An exposed tyrosine, set in a helix among phenylalanines and charged side chains, marks this site on the calcium/calmodulin-dependent protein kinase type II subunit delta-like protein of Ptychodera flava.

The target sequence, possibly a single domain, is: MAKSFRRESGQRLHQSPLRATYTFSAGVIISLLLLGVKTTKADEDPKEEIIRITKEMLHAIDHRDFNTYRNMTVNYLSCFEPQTKGQLVEGLDFHKYFFDRFPISDGPTTIVNPRVHLFGTDVACIGYVRLRQRMVGSTAEVLQTQETRVWQKINGQWKLIHFHRSDS

The starting binder is a nanobody: QVQLQESGGGLVQAGGSLRLSCAASGSTSSIDAMGWYRQAPGKEREFVAGIASDGITYYADSVKGRFTISRDNDTVYLQMNSLKPEDTAVYYCAAIEITDVYRERWVVYWGQGTQVTVSS

The predicted pose of the binder on its target:
């Protein structure tokens, strides 16, 4: 993905307009090429792609970005959560309640030993341990969950269709 | 502990209406949201509608415009209009208690369920 950098400079102003133009040096060009190679969509290992989109979704969850989360999931998303007491539940709209009620969970997150299984080109299953280093009140804690997620490519886009989360 | 008792289920013809009720008892001051799920034979238990303690409501796309959730003290109601055979299911009341906002922990209390059958 290209992050669109909007240059919103501009009008301010403020002070010196003397630095209005730049010429890229060879070092900057090489750095951009290395970044471009690493991030090109056509060259990405399919397993690394699944790890990357899983991290993007988890970031959206932690920052309560429901719109990004919804765009990465299907409406019939099913899940097991420890809190549902063993019931398999379906429906993305229920998840919005929790996005609305929990504060932003900002801090280091580590995906430990991700294991991706690919089934053809359109289905993937990923399992991992998720560690979040967070302040809980005045105390630093590590919150741990075990997660399995199933992704399906639908109309050219990966969508989460099922997950299982446990904690211990 | 929170206990939930559903009522109002039954048999109705397509296009008809039913009103479900769910009365909560026990430690009800801890309830942060209440709502309804439904489960048809051979299917997952799916979210239908919910209402938070501040009155904000949530609906599954499949029921928007047809179902209305409301709350009066410790009782929630689900008004179901324009019922379709696809709405046939056991309807379960659920209550949510958020137990630790920092660790993102919550519990769900489930009712016993009430059958809704919509005939064609």
């Amino acid at each position: 993905m290209a992050k669109s950098f909007r240059r919103e400079s501009g009008q301010r102003l403020h002070q010196s307009p003397l630095r209005a133009t730049y010429t890229f040096s060879a070092g900057v060009i090489i750095s951009l090429l290395l970044l471009g190679v690493k991030t090109t969509k056509a060259d990405e290992d399919p397993k690394e792609e699944i790890i990357r989109i899983t991290k993007e979704m988890l970031h959206a969850i932690d920052h309560r970005d429901f719109n990004t989360y919804r765009n990465m999931t299907v409406n019939y998303l099913s899940c097991f959560e420890p809190q549902t007491k063993g019931q398999l539940v379906e429906g993305l709209d229920f998840h919005k309640y929790f996005f609305d009620r929990f504060p932003i969970s900002d801090g280091p997150t580590t995906i430990v030993n991700p294991r991706v299984h690919l089934f053809g080109t359109d289905v993937a299953c990923i399992g991992y341990v998720r560690l979040r280093q967070r302040m809980v009140g005045s105390t630093a804690e590590v919150l741990q969950t075990q997660e399995t997620r199933v992704w399906q490519k639908i109309n050219g886009q990966w969508k989460l269709i099922h997950f299982h989360r446990s904690d211990s | 502990q929170v206990q939930l008792q559903e009522s109002g289920g039954g048999l109705v013809q397509a296009g008809g209406s039913l009103r479900l009720s769910c009365a909560a008892s026990g430690s009800t001051s801890s309830i942060d949201a209440m709502g309804w799920y439904r489960q048809a034979p051979g299917k997952e238990r799916e979210f239908v509608a919910g209402i938070a303690s501040d009155g904000i409501t949530y609906y599954a796309d499949s029921v928007k415009g047809r179902f209305t959730i409301s709350r009066d003290n410790d009782t929630v109601y689900l008004q179901m209009n324009s019922l379709k055979p696809e709405d046939t299911a056991v309807y379960y009341c659920a209550a949510i208690e958020i137990t630790d906002v920092y660790r993102e922990r919550w519990v769900v209390y489930w009712g016993q369920g009430t059958q809704v059958t919509v005939s064609s």

Every structure and every verdict on binding here comes from calculation, not experiment. Numbering runs sequentially along each chain rather than by an antibody scheme.

That tyrosine is target Tyr97, and all three of the nanobody's binding loops (CDRs) initially touch it. The framework lies along target Gln87 to Phe94, while CDR3 covers target Phe98 and Phe102 and reaches the strands bearing Val136 and Glu141. This nanobody is the working design until another beats it.

Tyr58Ala/Arg103Ile comes out far behind in the prediction. Binder Tyr58, in CDR2, lies against target Lys96, Tyr97 and Asp100, while Arg103, in CDR3, forms a salt bridge with target Glu141. With ring and charge both removed, the binder cannot be placed reliably, and either loss could be responsible.

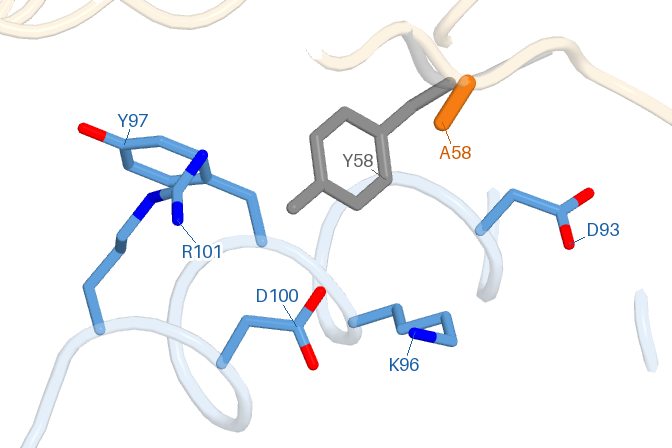
Tyr58Ala is laid onto the earlier pose near target Lys96, Tyr97 and Asp100, with the old side chain gray, the new one orange and target residues blue. The close-ups each come from a single predicted structure, whose polar contacts are dashed; the text counts only contacts that most of the models share.

With Ala33Asp/Val108Thr, the modelled interface improves. In CDR1, Ala33 simply rests on target Tyr97, whereas aspartate hydrogen-bonds to it and pairs with target Arg101. In CDR3, Val108 only grazes the target, but the similarly sized threonine hydrogen-bonds to the backbone of target Gln83. Either edit may help by satisfying nearby polar groups, and both enter the working design.

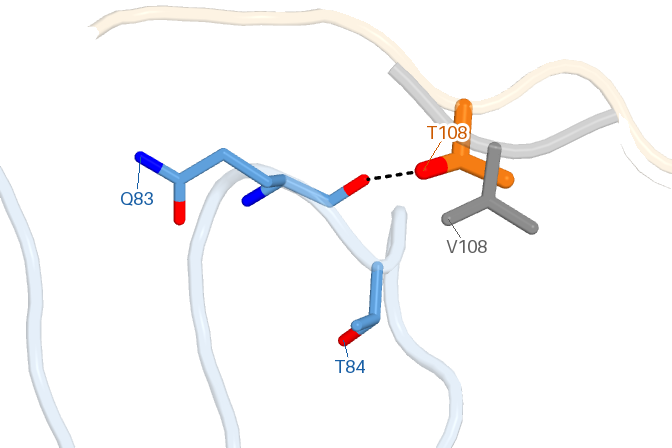
Val108Thr is shown beside target Gln83 and Thr84.

Val101Leu/Trp106Tyr is predicted to be neutral. The longer leucine reaches from CDR3 to target Phe102 and Pro103, and tyrosine keeps the tryptophan's contacts with target Gln83 and Phe98 while adding Phe102. Extra contact need not mean a better design, and neither edit is kept.

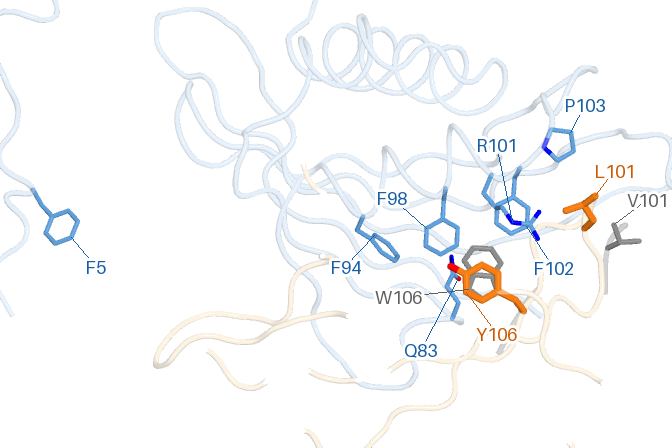
Val101Leu and Trp106Tyr appear with target Gln83, Phe98, Phe102 and Pro103.

Ala52Gly/Ile96Arg comes out about level. Glycine gives up a faint CDR2 contact with target Arg101, while arginine, in CDR3, lies on target Tyr97 and hydrogen-bonds to the Phe94 backbone. Binder Asp32 takes over Asp33's bonds to target Tyr97 and Arg101, suggesting an exchange without net gain. The working design stands.

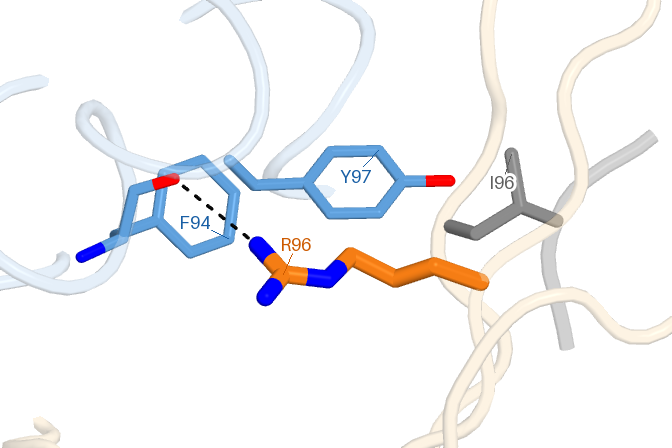
Ile96Arg is drawn with target Phe94 and Tyr97.

Tyr58Lys/Tyr102Asn is strongly disfavored by the calculation. Binder Tyr58 covers target Tyr97, Asp100 and Arg101, and Tyr102, in CDR3, touches target Val136. Their replacements yield no dependable pose. Lysine could in principle pair with target Asp100, but probably substitutes poorly for a flat ring.

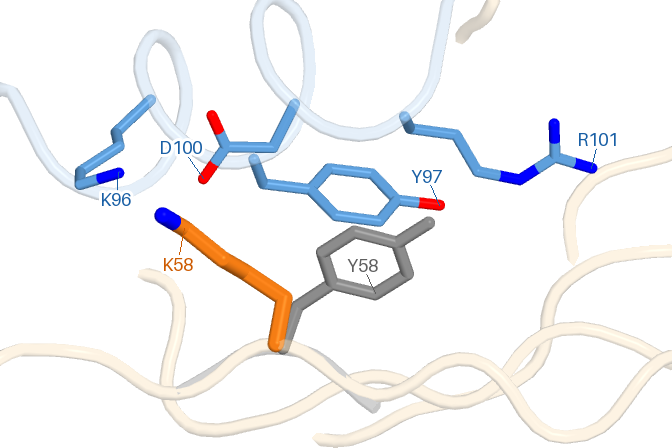
Tyr58Lys is overlaid on the earlier pose near target Tyr97, Asp100 and Arg101.

Trp106Tyr/Thr108Asp is far inferior by the score. Aspartate loses the threonine's hydrogen bond to the target Gln83 backbone, and the binder shifts, bringing its Tyr106 to target Pro82 and Asp167. A carboxylate cannot donate a hydrogen bond as a hydroxyl does, which may explain the disruption.

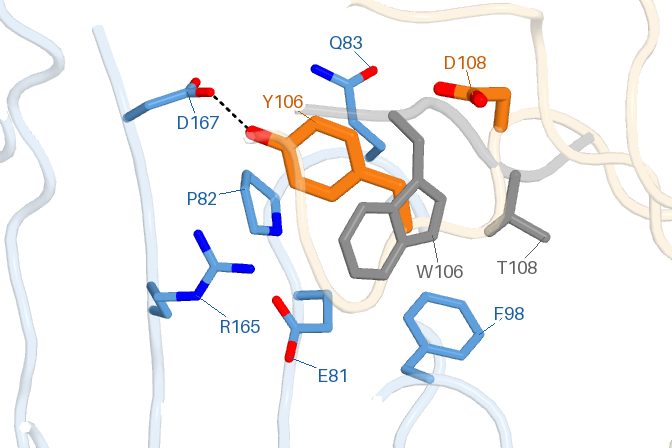
Trp106Tyr and Thr108Asp appear near target Pro82, Gln83 and Asp167, with the old binder laid onto the new pose.

Ile96Leu/Tyr102Ala comes out ahead in the prediction and is carried forward. Leucine, like isoleucine, only brushes target Tyr97, and alanine still touches target Val136, so the large ring seems dispensable. Binder Glu104 gains a hydrogen bond to target Ser105, perhaps because CDR3 settles differently.

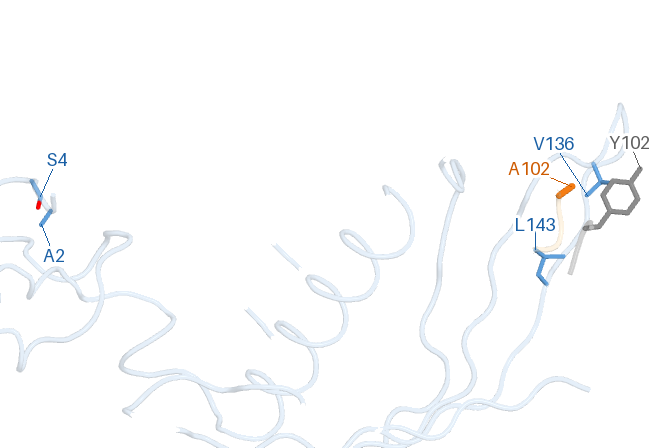
Tyr102Ala is shown with target Val136 and Leu143.

Under Ala102Tyr/Trp106Tyr, the modelled interface deteriorates. The restored Tyr102 meets target Pro103 instead of Val136, and Tyr106 hydrogen-bonds to target Gln83 and Arg165. However, binder Glu104 loses target Ser105, and Thr108 loses its backbone-to-backbone bond with target Gln83. These losses may outweigh the gains.

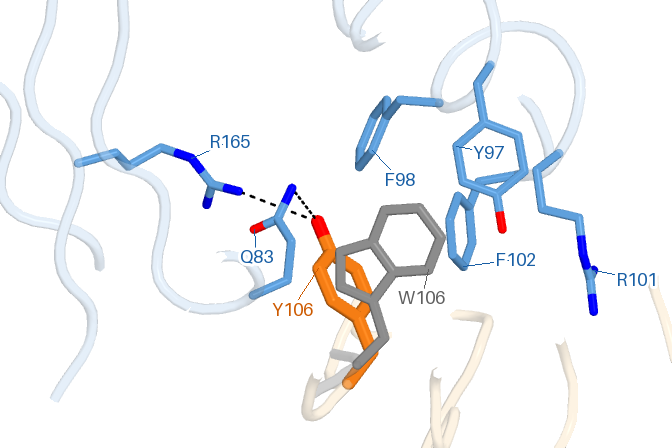
Trp106Tyr sits among target Gln83, Phe98, Phe102 and Arg165.

Tyr58Leu/Ile98Leu is predicted to be highly deleterious. Binder Ile98, in CDR3, only skims target Arg101 and Phe102, so suspicion falls on removing Tyr58 from target Tyr97, Asp100 and Arg101. Hydrophobicity alone may not suffice there, though no trustworthy pose is available to inspect.

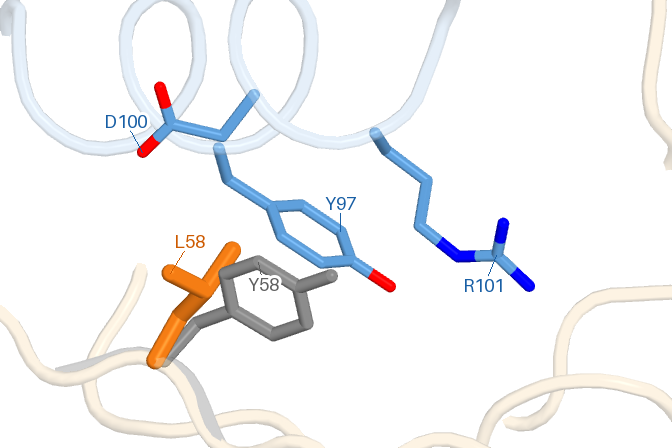
Tyr58Leu is placed on the earlier pose beside target Tyr97, Asp100 and Arg101.

Ile98Asp/Trp106Leu leaves the prediction essentially unchanged. Aspartate finds no lasting partner, and leucine retains target Phe102 but not Gln83 or Phe98. A new salt bridge from binder Asp32 to target Arg101 may offset the CDR3 losses. The edits are not adopted.

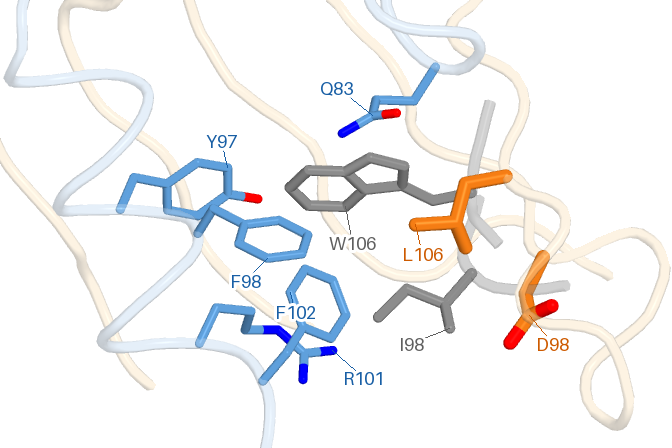
Ile98Asp and Trp106Leu are drawn with target Gln83, Phe98, Arg101 and Phe102.

Asp33Tyr/Thr108Ser is disfavored by the calculation. Tyrosine touches target Tyr97 but forfeits the aspartate's hydrogen bond and its salt bridge to target Arg101. Binder Asp32 picks those up, yet Phe47 and Tyr58 lose some packing on the helix. Serine still bonds to the target Gln83 backbone, but the backbone-to-backbone link goes, so either edit could be costly.

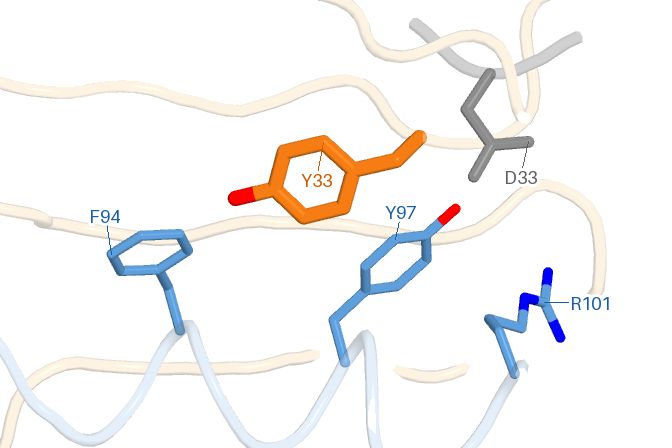
Asp33Tyr appears beside target Phe94, Tyr97 and Arg101.

Tyr58His/Arg103Lys falls far behind in the prediction. Histidine keeps target Tyr97 and Asp100 but no longer reaches Arg101, while lysine preserves both the salt bridge to target Glu141 and the contact with Leu143. Such modest changes do not explain the size of the drop.

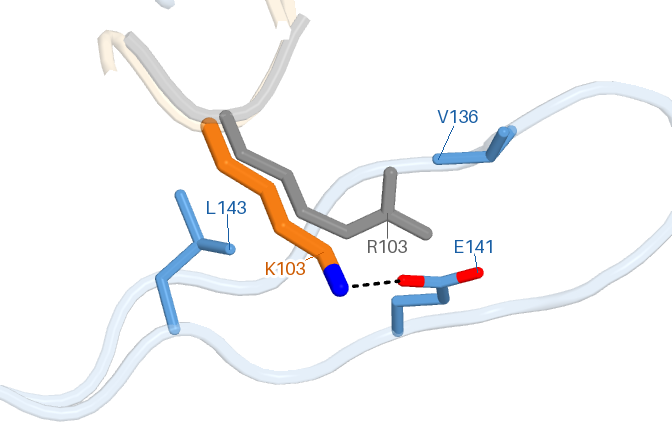
Arg103Lys is shown with target Val136, Glu141 and Leu143.

With Arg105Glu/Thr108Asp, the modelled interface deteriorates sharply. Reversing the charge at CDR3 position 105 removes a salt bridge to target Asp167. Asp108 touches target Gln83 without the threonine's hydrogen bonds, and binder Trp110 loses its bond to the target Thr84 backbone. Again, aspartate seems ill suited to this stretch of backbone.

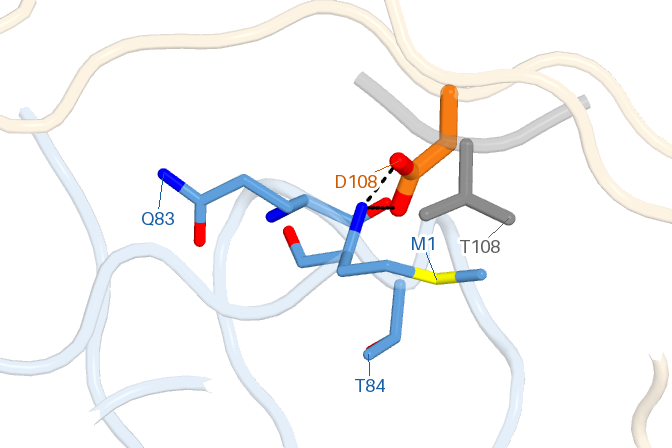
Thr108Asp is drawn next to target Gln83 and Thr84.

Thr99Ile/Trp106Tyr is predicted to be beneficial and becomes the working design. CDR3 position 99 has no stable target contact before or after. Tyr106 stays on target Phe98 and Phe102, and binder Leu96 now joins it, although Arg105 loses its bridge to target Asp167. Since earlier designs containing Trp106Tyr bring no gain, the benefit may depend on Ile99 reshaping the loop.

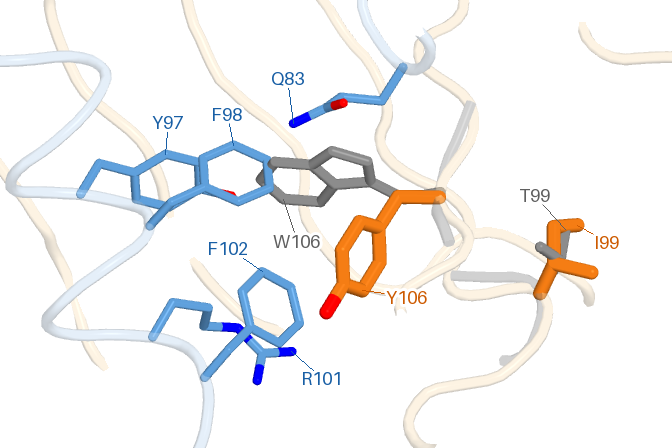
Thr99Ile and Trp106Tyr appear with target Tyr97, Phe98 and Phe102.

Arg103Asn/Tyr106Asn is greatly inferior by the score. Arg103 spans target Val136, Glu141 and Leu143, and Tyr106 covers target Phe98 and Phe102. The short, polar asparagines maintain neither set of contacts: the binder moves, Asn103 ends up at target Asp93, and Leu96 also leaves the phenylalanines.

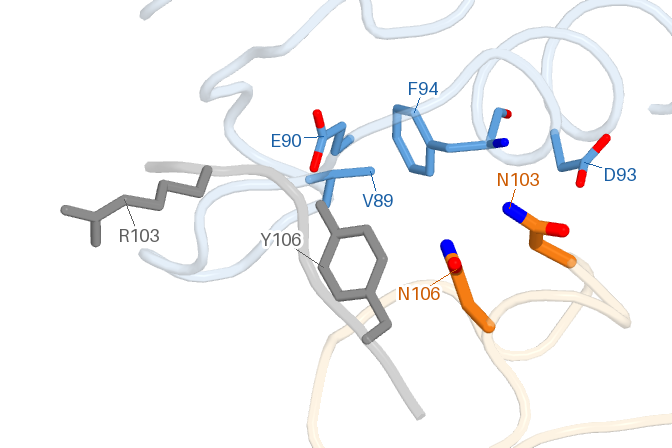
Arg103Asn and Tyr106Asn are shown with target Glu90, Asp93 and Phe94, the old binder laid onto the new pose.

The calculation heavily disfavors Asp33Glu/Arg103Lys. Both charges are conserved, yet no reliable pose emerges. The salt bridges to target Arg101 and Glu141 may depend on side-chain length and shape as well as charge, though the two edits cannot be separated.

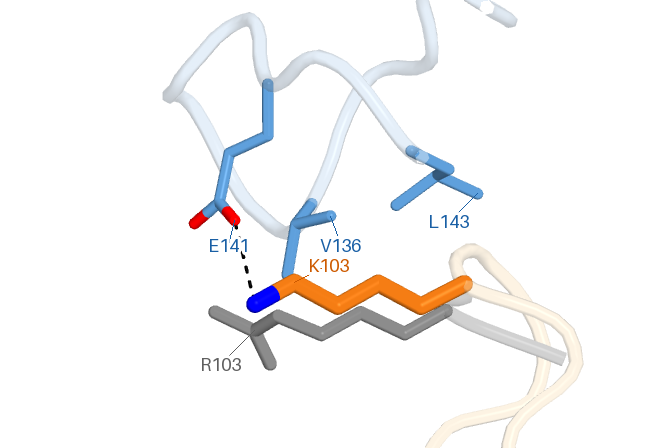
Arg103Lys appears with target Val136, Glu141 and Leu143.

Ala52Ile/Ala102Leu comes out far behind in the prediction. Isoleucine rests on target Arg101, which alanine hardly reaches, and leucine keeps the contact with target Val136. The contacts offer no clear explanation, though added bulk may crowd the loops, and binder Val107 does lose target Lys85.

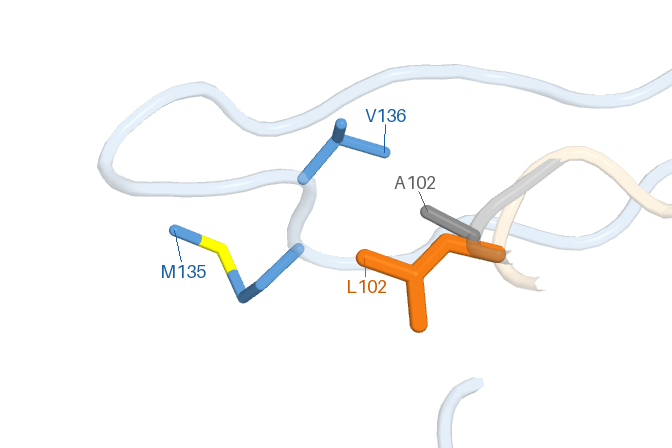
Ala102Leu is drawn beside target Met135 and Val136.

Ala52Glu/Glu104Tyr is predicted to be severely deleterious. In CDR3, Glu104 hydrogen-bonds to target Ser105 and pairs with target Arg132, a salt bridge tyrosine cannot make. Glutamate at binder position 52 might attract target Arg101, but also adds bulk. With no credible pose, the cause remains uncertain.

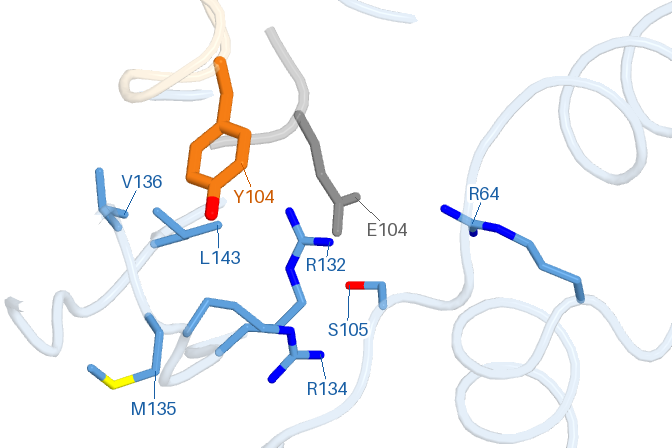
Glu104Tyr is overlaid on the earlier pose near target Arg64, Ser105 and Arg132.

The best design overall carries Ala33Asp/Ile96Leu/Thr99Ile/Tyr102Ala/Trp106Tyr/Val108Thr. It is far superior to the start by the score, and its interface is predicted with confidence.

Its sequence is: QVQLQESGGGLVQAGGSLRLSCAASGSTSSIDDMGWYRQAPGKEREFVAGIASDGITYYADSVKGRFTISRDNDTVYLQMNSLKPEDTAVYYCAALEIIDVARERYVTYWGQGTQVTVSS

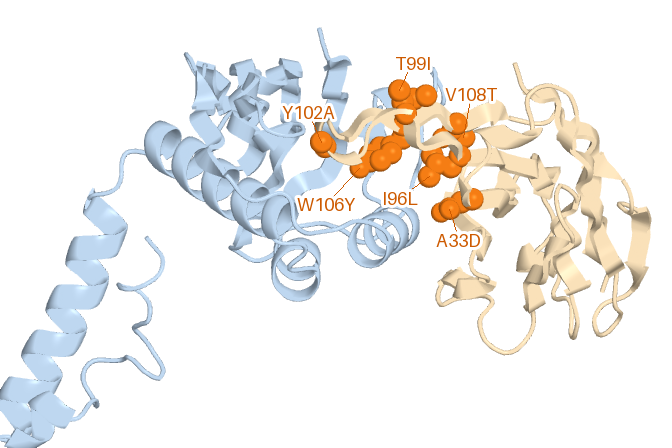
The final complex shows the target in pale blue and the binder in pale orange, with side chains that differ from the start as orange spheres.

Because the edits come in pairs, preferences at single positions are inferences. Against target Tyr97 and Arg101, the predictions favor aspartate at binder position 33 and tyrosine at 58. Target Phe98 and Phe102 suit hydrophobic partners, here Leu96 and Tyr106, with Ile99 possibly helping indirectly. Around them, the favored pairings are binder Arg103 with target Glu141, binder Glu104 with target Ser105 and Arg132, and the hydroxyl-bearing binder Thr108 with the target Gln83 backbone. Framework residues Tyr37, Glu44, Arg45, Phe47 and Trp110 also carry the modelled interface, though no edit tests them.

The predictions favor keeping binder positions 52 and 102 small. They argue against replacing Tyr58, placing aspartate at 108, or disturbing the charged residues at 33, 103 and 104; at 103, even the designs that keep the charge with lysine fall far behind.